Fitting a nanobody to a Pseudomonas nucleotidyltransferase domain

A surface that mixes hydrophobic side chains with charged ones poses a double problem: a binder must cover the nonpolar parts closely while leaving the charges either paired or in water. Here that surface belongs to a nucleotidyltransferase domain-containing protein from Pseudomonas, and the binder is a nanobody. All structures below are modeled, so every effect on binding is a prediction rather than a measurement.

Target sequence: MINSYKEDLSYKEDLLIYGFGSYFNGRTEFQDIDLLIVHDNTDEKSCTFAIKLKEIFSTQINDAHISILSKKEVMQLDFIRKSKSILIGSVSSNAMSIEAIAIREKIIGQHPAPSRNTHNVEM

Starting nanobody: QVQLVESGGGLVQPGGSLRLSCAASGSTSSINTMGWYRQAPGEQRESVASMDAIGGTFYADSVKGRFTISRDNAKNTVALQMNSLKPEDTAVYYCHADRNSLYDERDYWGQGTQVTVSS

Backbone model:
Amino acid sequence: MINSYKEDLSYKEDLLIYGFGSYFNGRTEFQDIDLLIVHDNTDEKSCTFAIKLKEIFSTQINDAHISILSKKEVMQLDFIRKSKSILIGSVSSNAMSIEAIAIREKIIGQHPAPSRNTHNVEM
Amino acid sequence: QVQLVESGGGLVQPGGSLRLSCAASGSTSSINTMGWYRQAPGEQRESVASMDAIGGTFYADSVKGRFTISRDNAKNTVALQMNSLKPEDTAVYYCHADRNSLYDERDYWGQGTQVTVSS
Repeated sequence: MINSYKEDLSYKEDLLIYGFGSYFNGRTEFQDIDLLIVHDNTDEKSCTFAIKLKEIFSTQINDAHISILSKKEVMQLDFIRKSKSILIGSVSSNAMSIEAIAIREKIIGQHPAPSRNTHNVEM
Repeated sequence: QVQLVESGGGLVQPGGSLRLSCAASGSTSSINTMGWYRQAPGEQRESVASMDAIGGTFYADSVKGRFTISRDNAKNTVALQMNSLKPEDTAVYYCHADRNSLYDERDYWGQGTQVTVSS
């Protein structure tokens, strides 16, 4: 991919990342990883940031099921409380690639990988 | 095992201001979100404003620009500054806290404080 994104220095938001569902409730059975991206509002730029971040996580996290809601929609649905979502962190719209890596590490650390003799994954 | 105590409700004229405060005590280290809900007679309880542990704020459209939530994580308190109050804001306001944990009880509610906006 050679595309480079031009930063809009006049427009920035922090996107909030929540986890919900069985992966995040501490059950021993592994299931899909349910994620919620919360963005500021429904304008074109905010929606574009949320969609870009969903694409990044979809390529980096196997079995992720990713929902996008604006802050308005979260409040209207009372979603975070009703889904028992837990806050994982935030990603700045002008530093998505770098900050998404840190969020991915937190998401993967919620469930220990199946144990192999010593280390299953050379890192 | 989180206890929430609200204060600051009362009667105010339209256009006036009130400040609600809520202090959390008990097992507070795992509190993720604190905020305010309200319920008018015959209505469902609705989210008004909330703040997560990293400072993310959420507001209902009906209060955005008039209400400001603030949180002091060291004291485990949340406040709601309510300006430009309207009769439609009349309700019982409940403090709420959500624990970011695997415990069975994750939702904690205060007893509620009445806010009445009337001439």

Numbering runs sequentially along each chain, not by an antibody scheme. In the binder's CDR2 loop, Phe58 nestles among target Leu16, Val38, Lys71, Val74, Met75 and Ile80. Framework residues Tyr37 and Asp61 pair with target Asp78 and Lys72, while CDR3 reaches target Arg81 and Lys84. Each trial mutates the baseline, meaning the best binder so far.

According to the prediction, L102F+D107E makes the binder far worse at holding the target. In the baseline's CDR3, Leu102 rests on target Asn25 and Asp107 forms a salt bridge with target Arg81. Glutamate keeps the charge, so the bulky ring is the likelier culprit, but the variant has no reliable pose in which to check this.

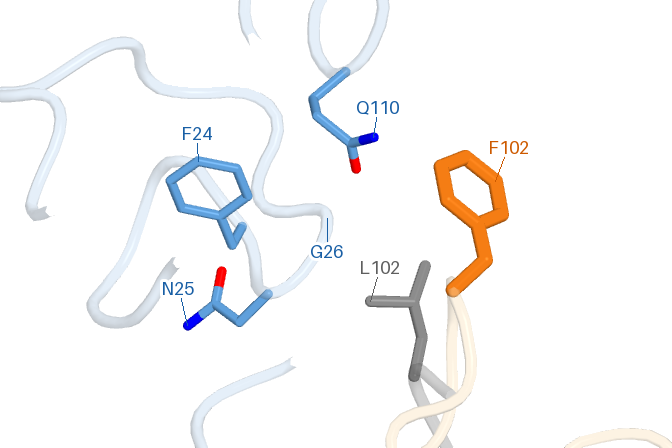
L102F is overlaid on the baseline pose near target Phe24, Asn25 and Gly26, with the old side chain gray, the new one orange and target residues blue. Here and below, any dashes link polar atoms that lie close in one sampled model; the text counts only contacts that most of the models share.

The bottom line on D52L+T57Y is much poorer predicted binding. In CDR2, Asp52 hydrogen-bonds to target Tyr18, and Thr57 bonds through its backbone to target Lys71. Leucine cannot replace the aspartate's polar bond, and tyrosine may crowd the backbone contact, so either could be responsible.

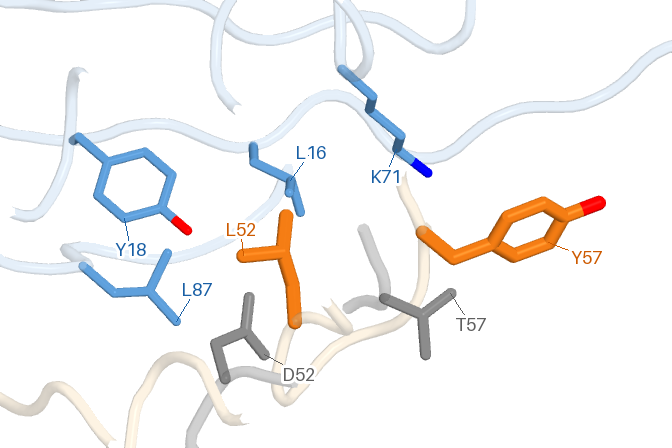
D52L+T57Y is shown with target Leu16, Tyr18, Lys71 and Leu87.

Against the baseline, the I54S+D107M variant loses heavily on predicted affinity. Ile54 in CDR2 lies against target Leu87 and Gly89, where serine would offer little nonpolar surface. Methionine, meanwhile, has no charge to pair with target Arg81. Both losses plausibly matter.

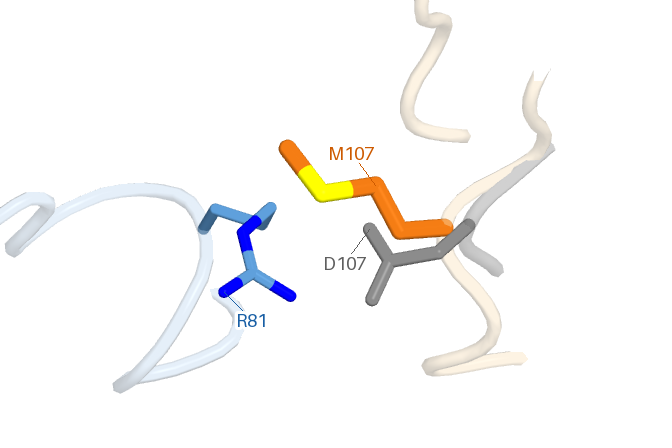
D107M is overlaid on the baseline pose beside target Arg81.

When D52E+L102Y is introduced into the baseline, modeled binding is greatly weakened. Glutamate's extra carbon could carry the acid out of line with target Tyr18, while tyrosine puts a large ring where leucine met target Asn25. The variant cannot be placed reliably, so both explanations remain inferences.

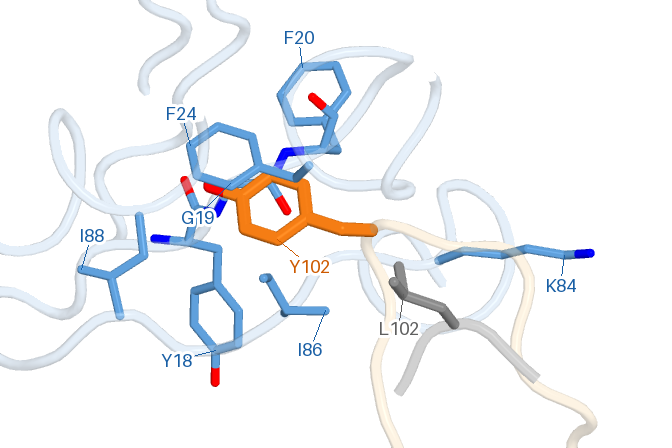
L102Y is overlaid on the baseline pose near target Tyr18, Phe20, Phe24, Lys84 and Ile86.

With N32L+L102F, the binder may well bind far less avidly, as modeled. Asn32 in CDR1 only grazes target Ser85, Ile86 and Leu87, so its contacts explain little. The repeated losses with a ring at binder position 102 suggest a poor fit there, although another mutation accompanies it each time.

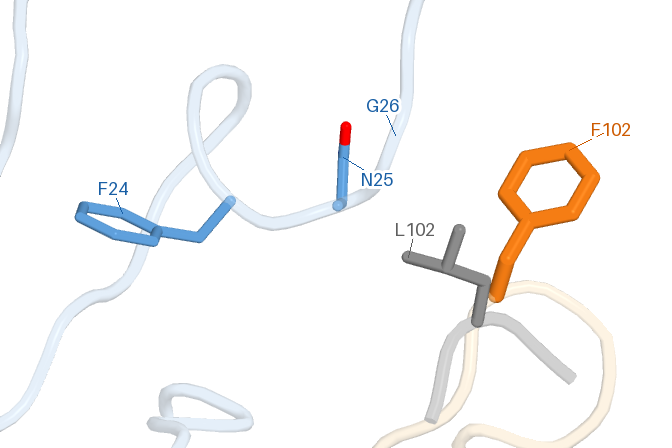
L102F is overlaid on the baseline pose beside target Phe24, Asn25 and Gly26.

With I54F+G56N, the nanobody likely ranks far below the baseline in predicted binding. Both mutations enlarge CDR2 residues, Ile54 by target Leu87 and Gly56 at the edge of target Leu16. A phenyl ring may be too bulky, or a polar amide may suit the nearby leucine poorly.

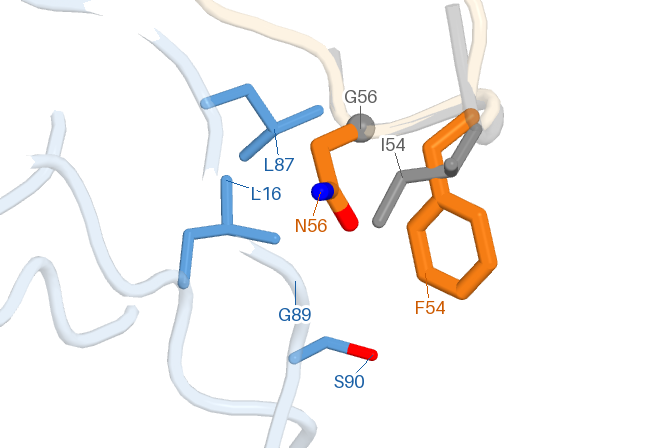
I54F+G56N is overlaid on the baseline pose near target Leu16, Leu87, Gly89 and Ser90.

According to the prediction, L102F+R106S leaves the binder with a much weaker hold. Arg106 in CDR3 lies against target Lys84, presumably through their hydrocarbon stems, since both are positive. Serine is probably too short to do this, but its effect cannot be separated from the phenylalanine's.

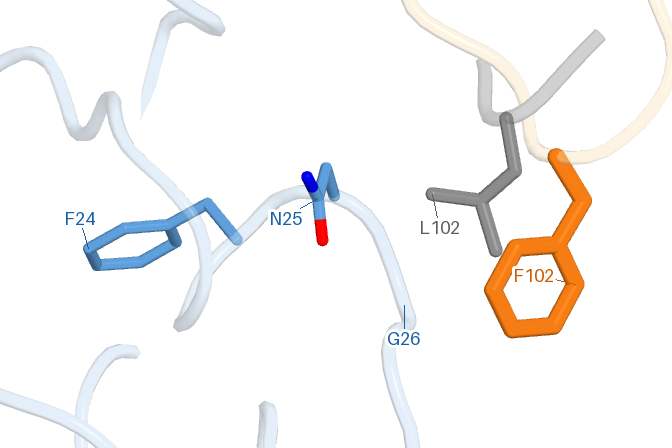
L102F is superimposed on the baseline pose with target Phe24, Asn25 and Gly26.

For Y59S+R106N, the bottom line is far poorer computed binding. Asparagine shortens the side chain that reached target Lys84. Tyr59 in CDR2 merely brushes target Met75, so any cost of removing its ring may come from lost support within the nanobody itself.

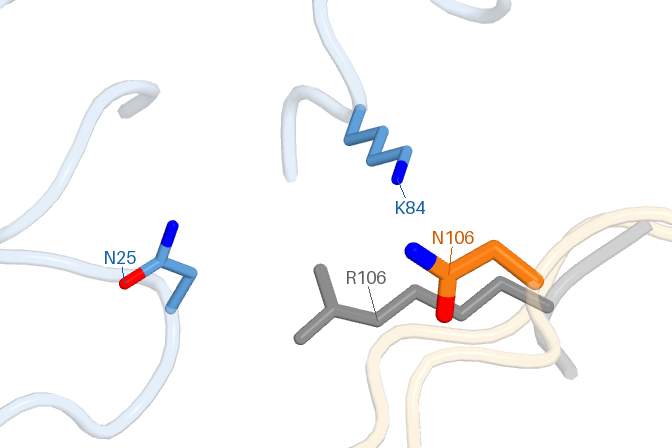
R106N is shown with target Asn25 and Lys84.

Against the baseline, T57L+Y59S loses by a wide margin on expected affinity. Binder Thr57 bonds to target Lys71 through backbone atoms that leucine also has, and Tyr59 hardly meets the target. Direct contacts therefore do not explain the result, though a change in CDR2's shape might.

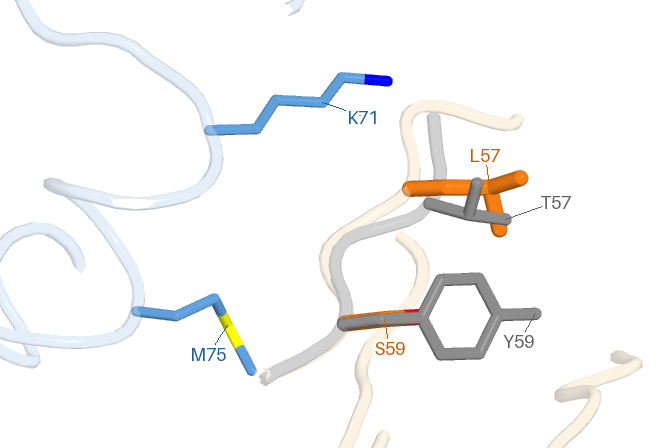
T57L+Y59S is overlaid on the baseline pose near target Lys71 and Met75.

When N100R+L102I is introduced, predicted binding is left essentially unchanged. In CDR3, Asn100 touches target Ile86, and arginine keeps that contact while also reaching target Lys84. Ile102, however, gives up the leucine's contact with target Asn25 and finds no lasting replacement. The gain and loss may cancel, or both may be minor. The starting design remains the baseline.

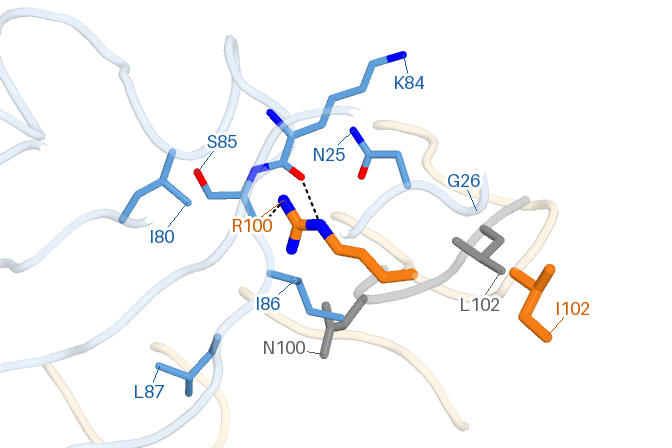
N100R+L102I is shown with target residues including Asn25, Lys84 and Ile86.

With I54F+N100M, the prediction is that the binder may well bind much less avidly. Phenylalanine again brings bulk toward target Leu87, and methionine replaces a hydrogen-bonding amide beside target Ile86. Crowding at binder position 54 would fit both trials containing I54F, though neither isolates it.

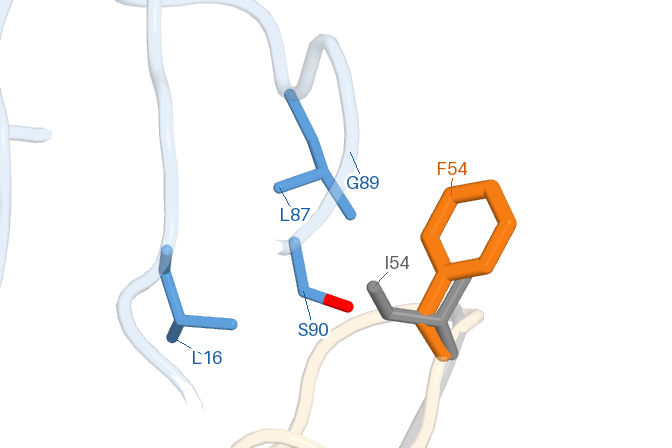
I54F is overlaid on the baseline pose near target Leu16, Leu87, Gly89 and Ser90.

With S50D+F58S, the design likely falls far below the baseline in modeled binding. Serine removes the ring that fills the hydrophobic pocket around target Val38, Val74 and Ile80, probably a costly loss. Replacing Ser50 in CDR2 also sets a charge near target Met75, which cannot neutralize it.

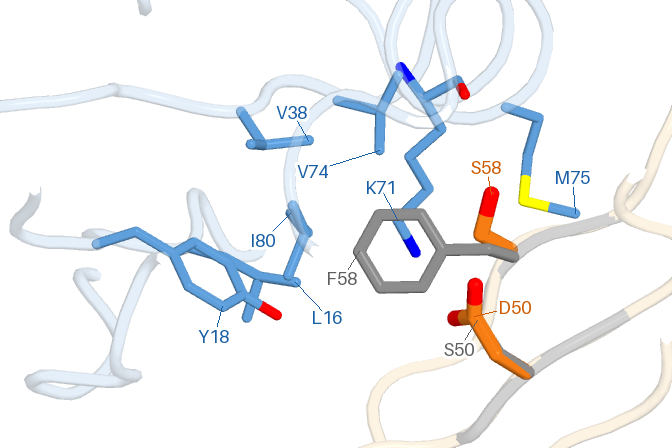
S50D+F58S is overlaid on the baseline pose among target Leu16, Val38, Val74, Met75 and Ile80.

According to the prediction, I54V+F58Y makes the binder far worse at gripping the target. Valine trims a carbon beside target Leu87 but stays hydrophobic. Tyrosine would bring a hydroxyl into the largely nonpolar pocket, where shedding water is expensive, making it the more plausible cause.

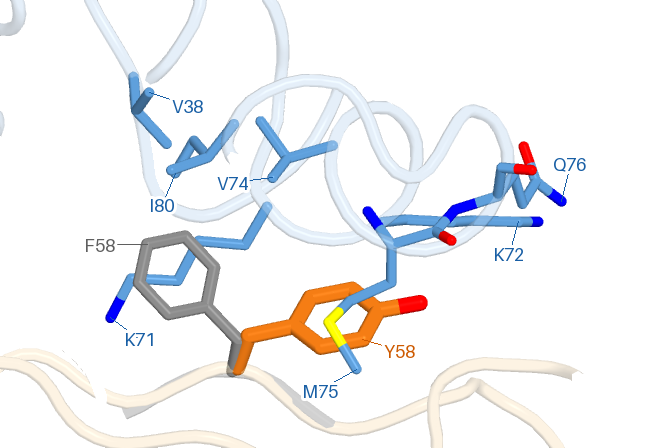
F58Y is overlaid on the baseline pose among target Val38, Lys71, Val74, Met75 and Ile80.

The verdict on N32D+I54V is much poorer predicted binding. Aspartate places a charge where binder Asn32 skims target Ser85, Ile86 and Leu87, none of which offers an opposite charge. That may matter more than the modest trim to valine, but no dependable pose is available to confirm it.

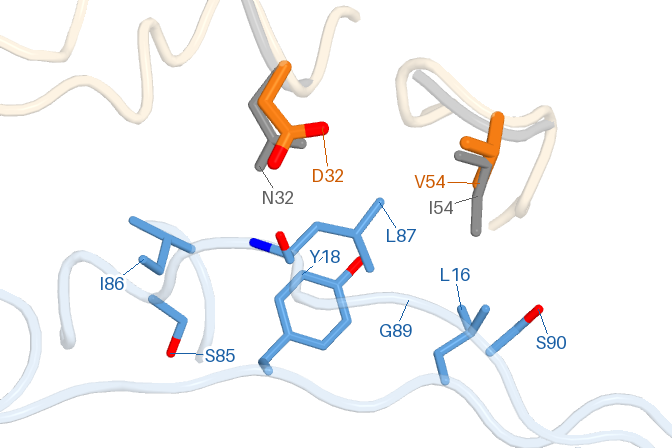
N32D+I54V is overlaid on the baseline pose near target Ser85, Ile86, Leu87 and Gly89.

Against the baseline, Y59A+N100K loses badly on computed affinity. Lysine replaces the amide beside target Ile86, where the similarly charged arginine seemed tolerated. Suspicion therefore leans toward binder Tyr59: despite its faint contact with target Met75, every variant lacking it fares poorly.

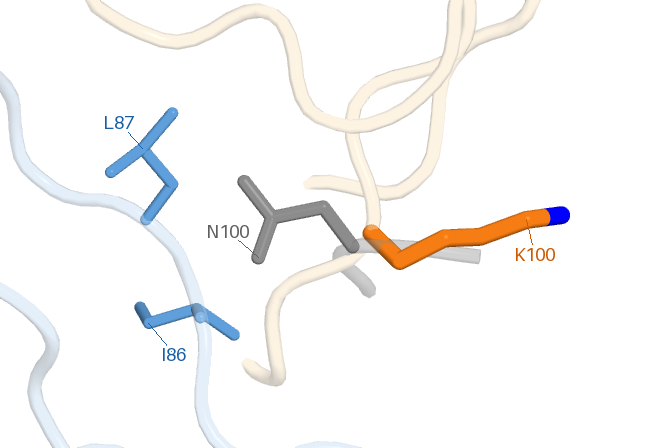
N100K is shown with target Ile86 and Leu87.

When G56A+D107E is introduced into the baseline, predicted binding is improved. Alanine's methyl group turns glycine's glancing contact with target Leu16 into real packing. Glu107 retains the salt bridge with target Arg81. Elsewhere in CDR3, Asn100 gains a hydrogen bond to the backbone of target Ser85, and binder Glu105 settles against target Lys84, perhaps because the longer acid lets the loop shift. Neither mutation can take sole credit, but the result points further toward L102F as the trouble in the first trial. Both mutations enter the new baseline.

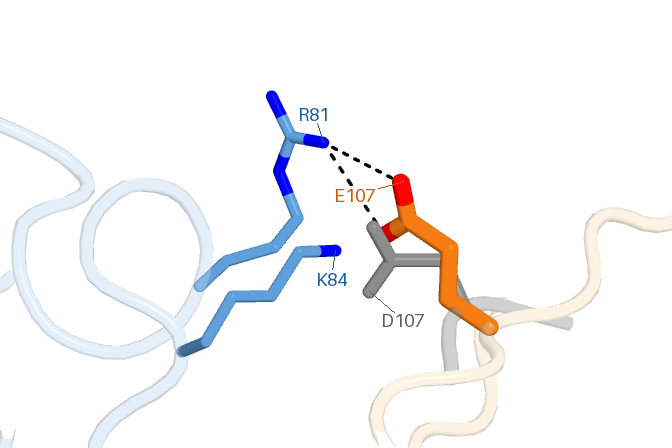
D107E is shown with target Arg81 and Lys84.

With I54V+D98H added, the binder may well bind more avidly, as modeled. Val54 rests on target Leu87 just as isoleucine did. In CDR3, Asp98 only grazed target Arg81, and His98 is similarly peripheral to target Ile80 and Arg81. The gains appear elsewhere: binder Asn100 meets target Ile86, binder Leu102 meets target Gly26, and binder Glu105 forms a salt bridge with target Lys84. This suggests an indirect adjustment of CDR3. It also suggests that the earlier losses with I54V owed more to F58Y and N32D, although the baseline differs. Both mutations are kept.

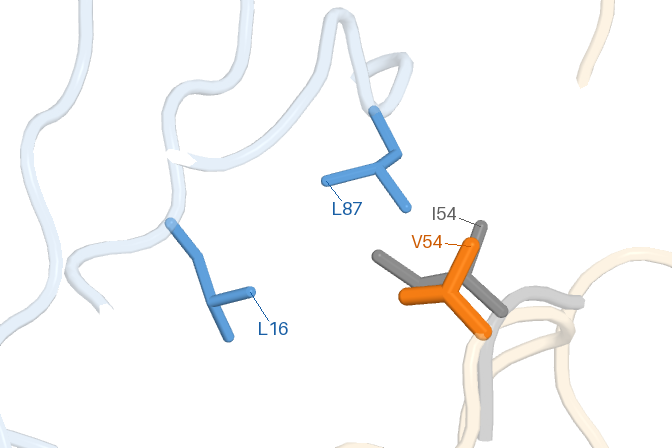
I54V is shown with target Leu16 and Leu87.

The best design overall carries I54V+G56A+D98H+D107E. It is predicted to bind far better than the starting nanobody, and its interface is modeled with confidence.

Final sequence: QVQLVESGGGLVQPGGSLRLSCAASGSTSSINTMGWYRQAPGEQRESVASMDAVGATFYADSVKGRFTISRDNAKNTVALQMNSLKPEDTAVYYCHAHRNSLYDEREYWGQGTQVTVSS

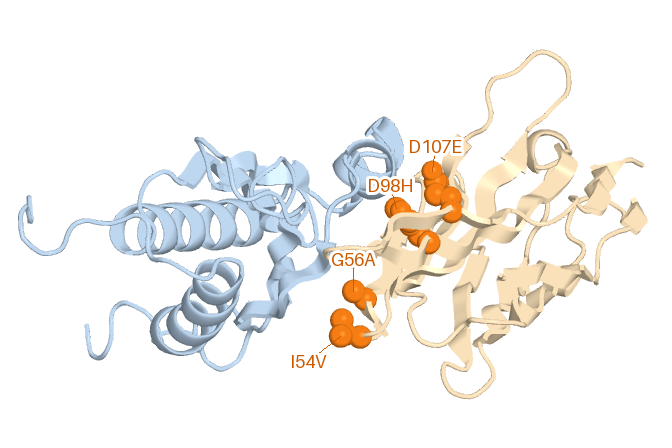
The final complex shows the target in pale blue and the binder in pale orange, with the side chains of I54V+G56A+D98H+D107E as orange spheres.

Against this target, the predictions favor a closely fitted, hydrophobic CDR2 patch: Phe58 in the pocket, a compact aliphatic residue at 54 against target Leu87, and a small alanine at 56 against target Leu16. Polar partners surround it, with binder Asp52 and Tyr37 hydrogen-bonding to target Tyr18 and Asp78, and the backbone of binder Thr57 to target Lys71. Binder acids at 61, 105 and 107 pair with target Lys72, Lys84 and Arg81, respectively. Binder Asn100 bonds to the backbone of target Lys84 and Ser85, while binder Leu102 lies against target Phe24 and Gly26.

The predictions disfavor rings at binder positions 54 and 102, serine or tyrosine at 58, new acids at 32 or 50, an uncharged 107, a shortened 106, and replacement of Asp52, Thr57 or Tyr59. Because the mutations come in pairs, each caution is an inference. The favored changes preserve the pocket's phenylalanine and the charge pairs while adjusting the fit around them, often by a single carbon.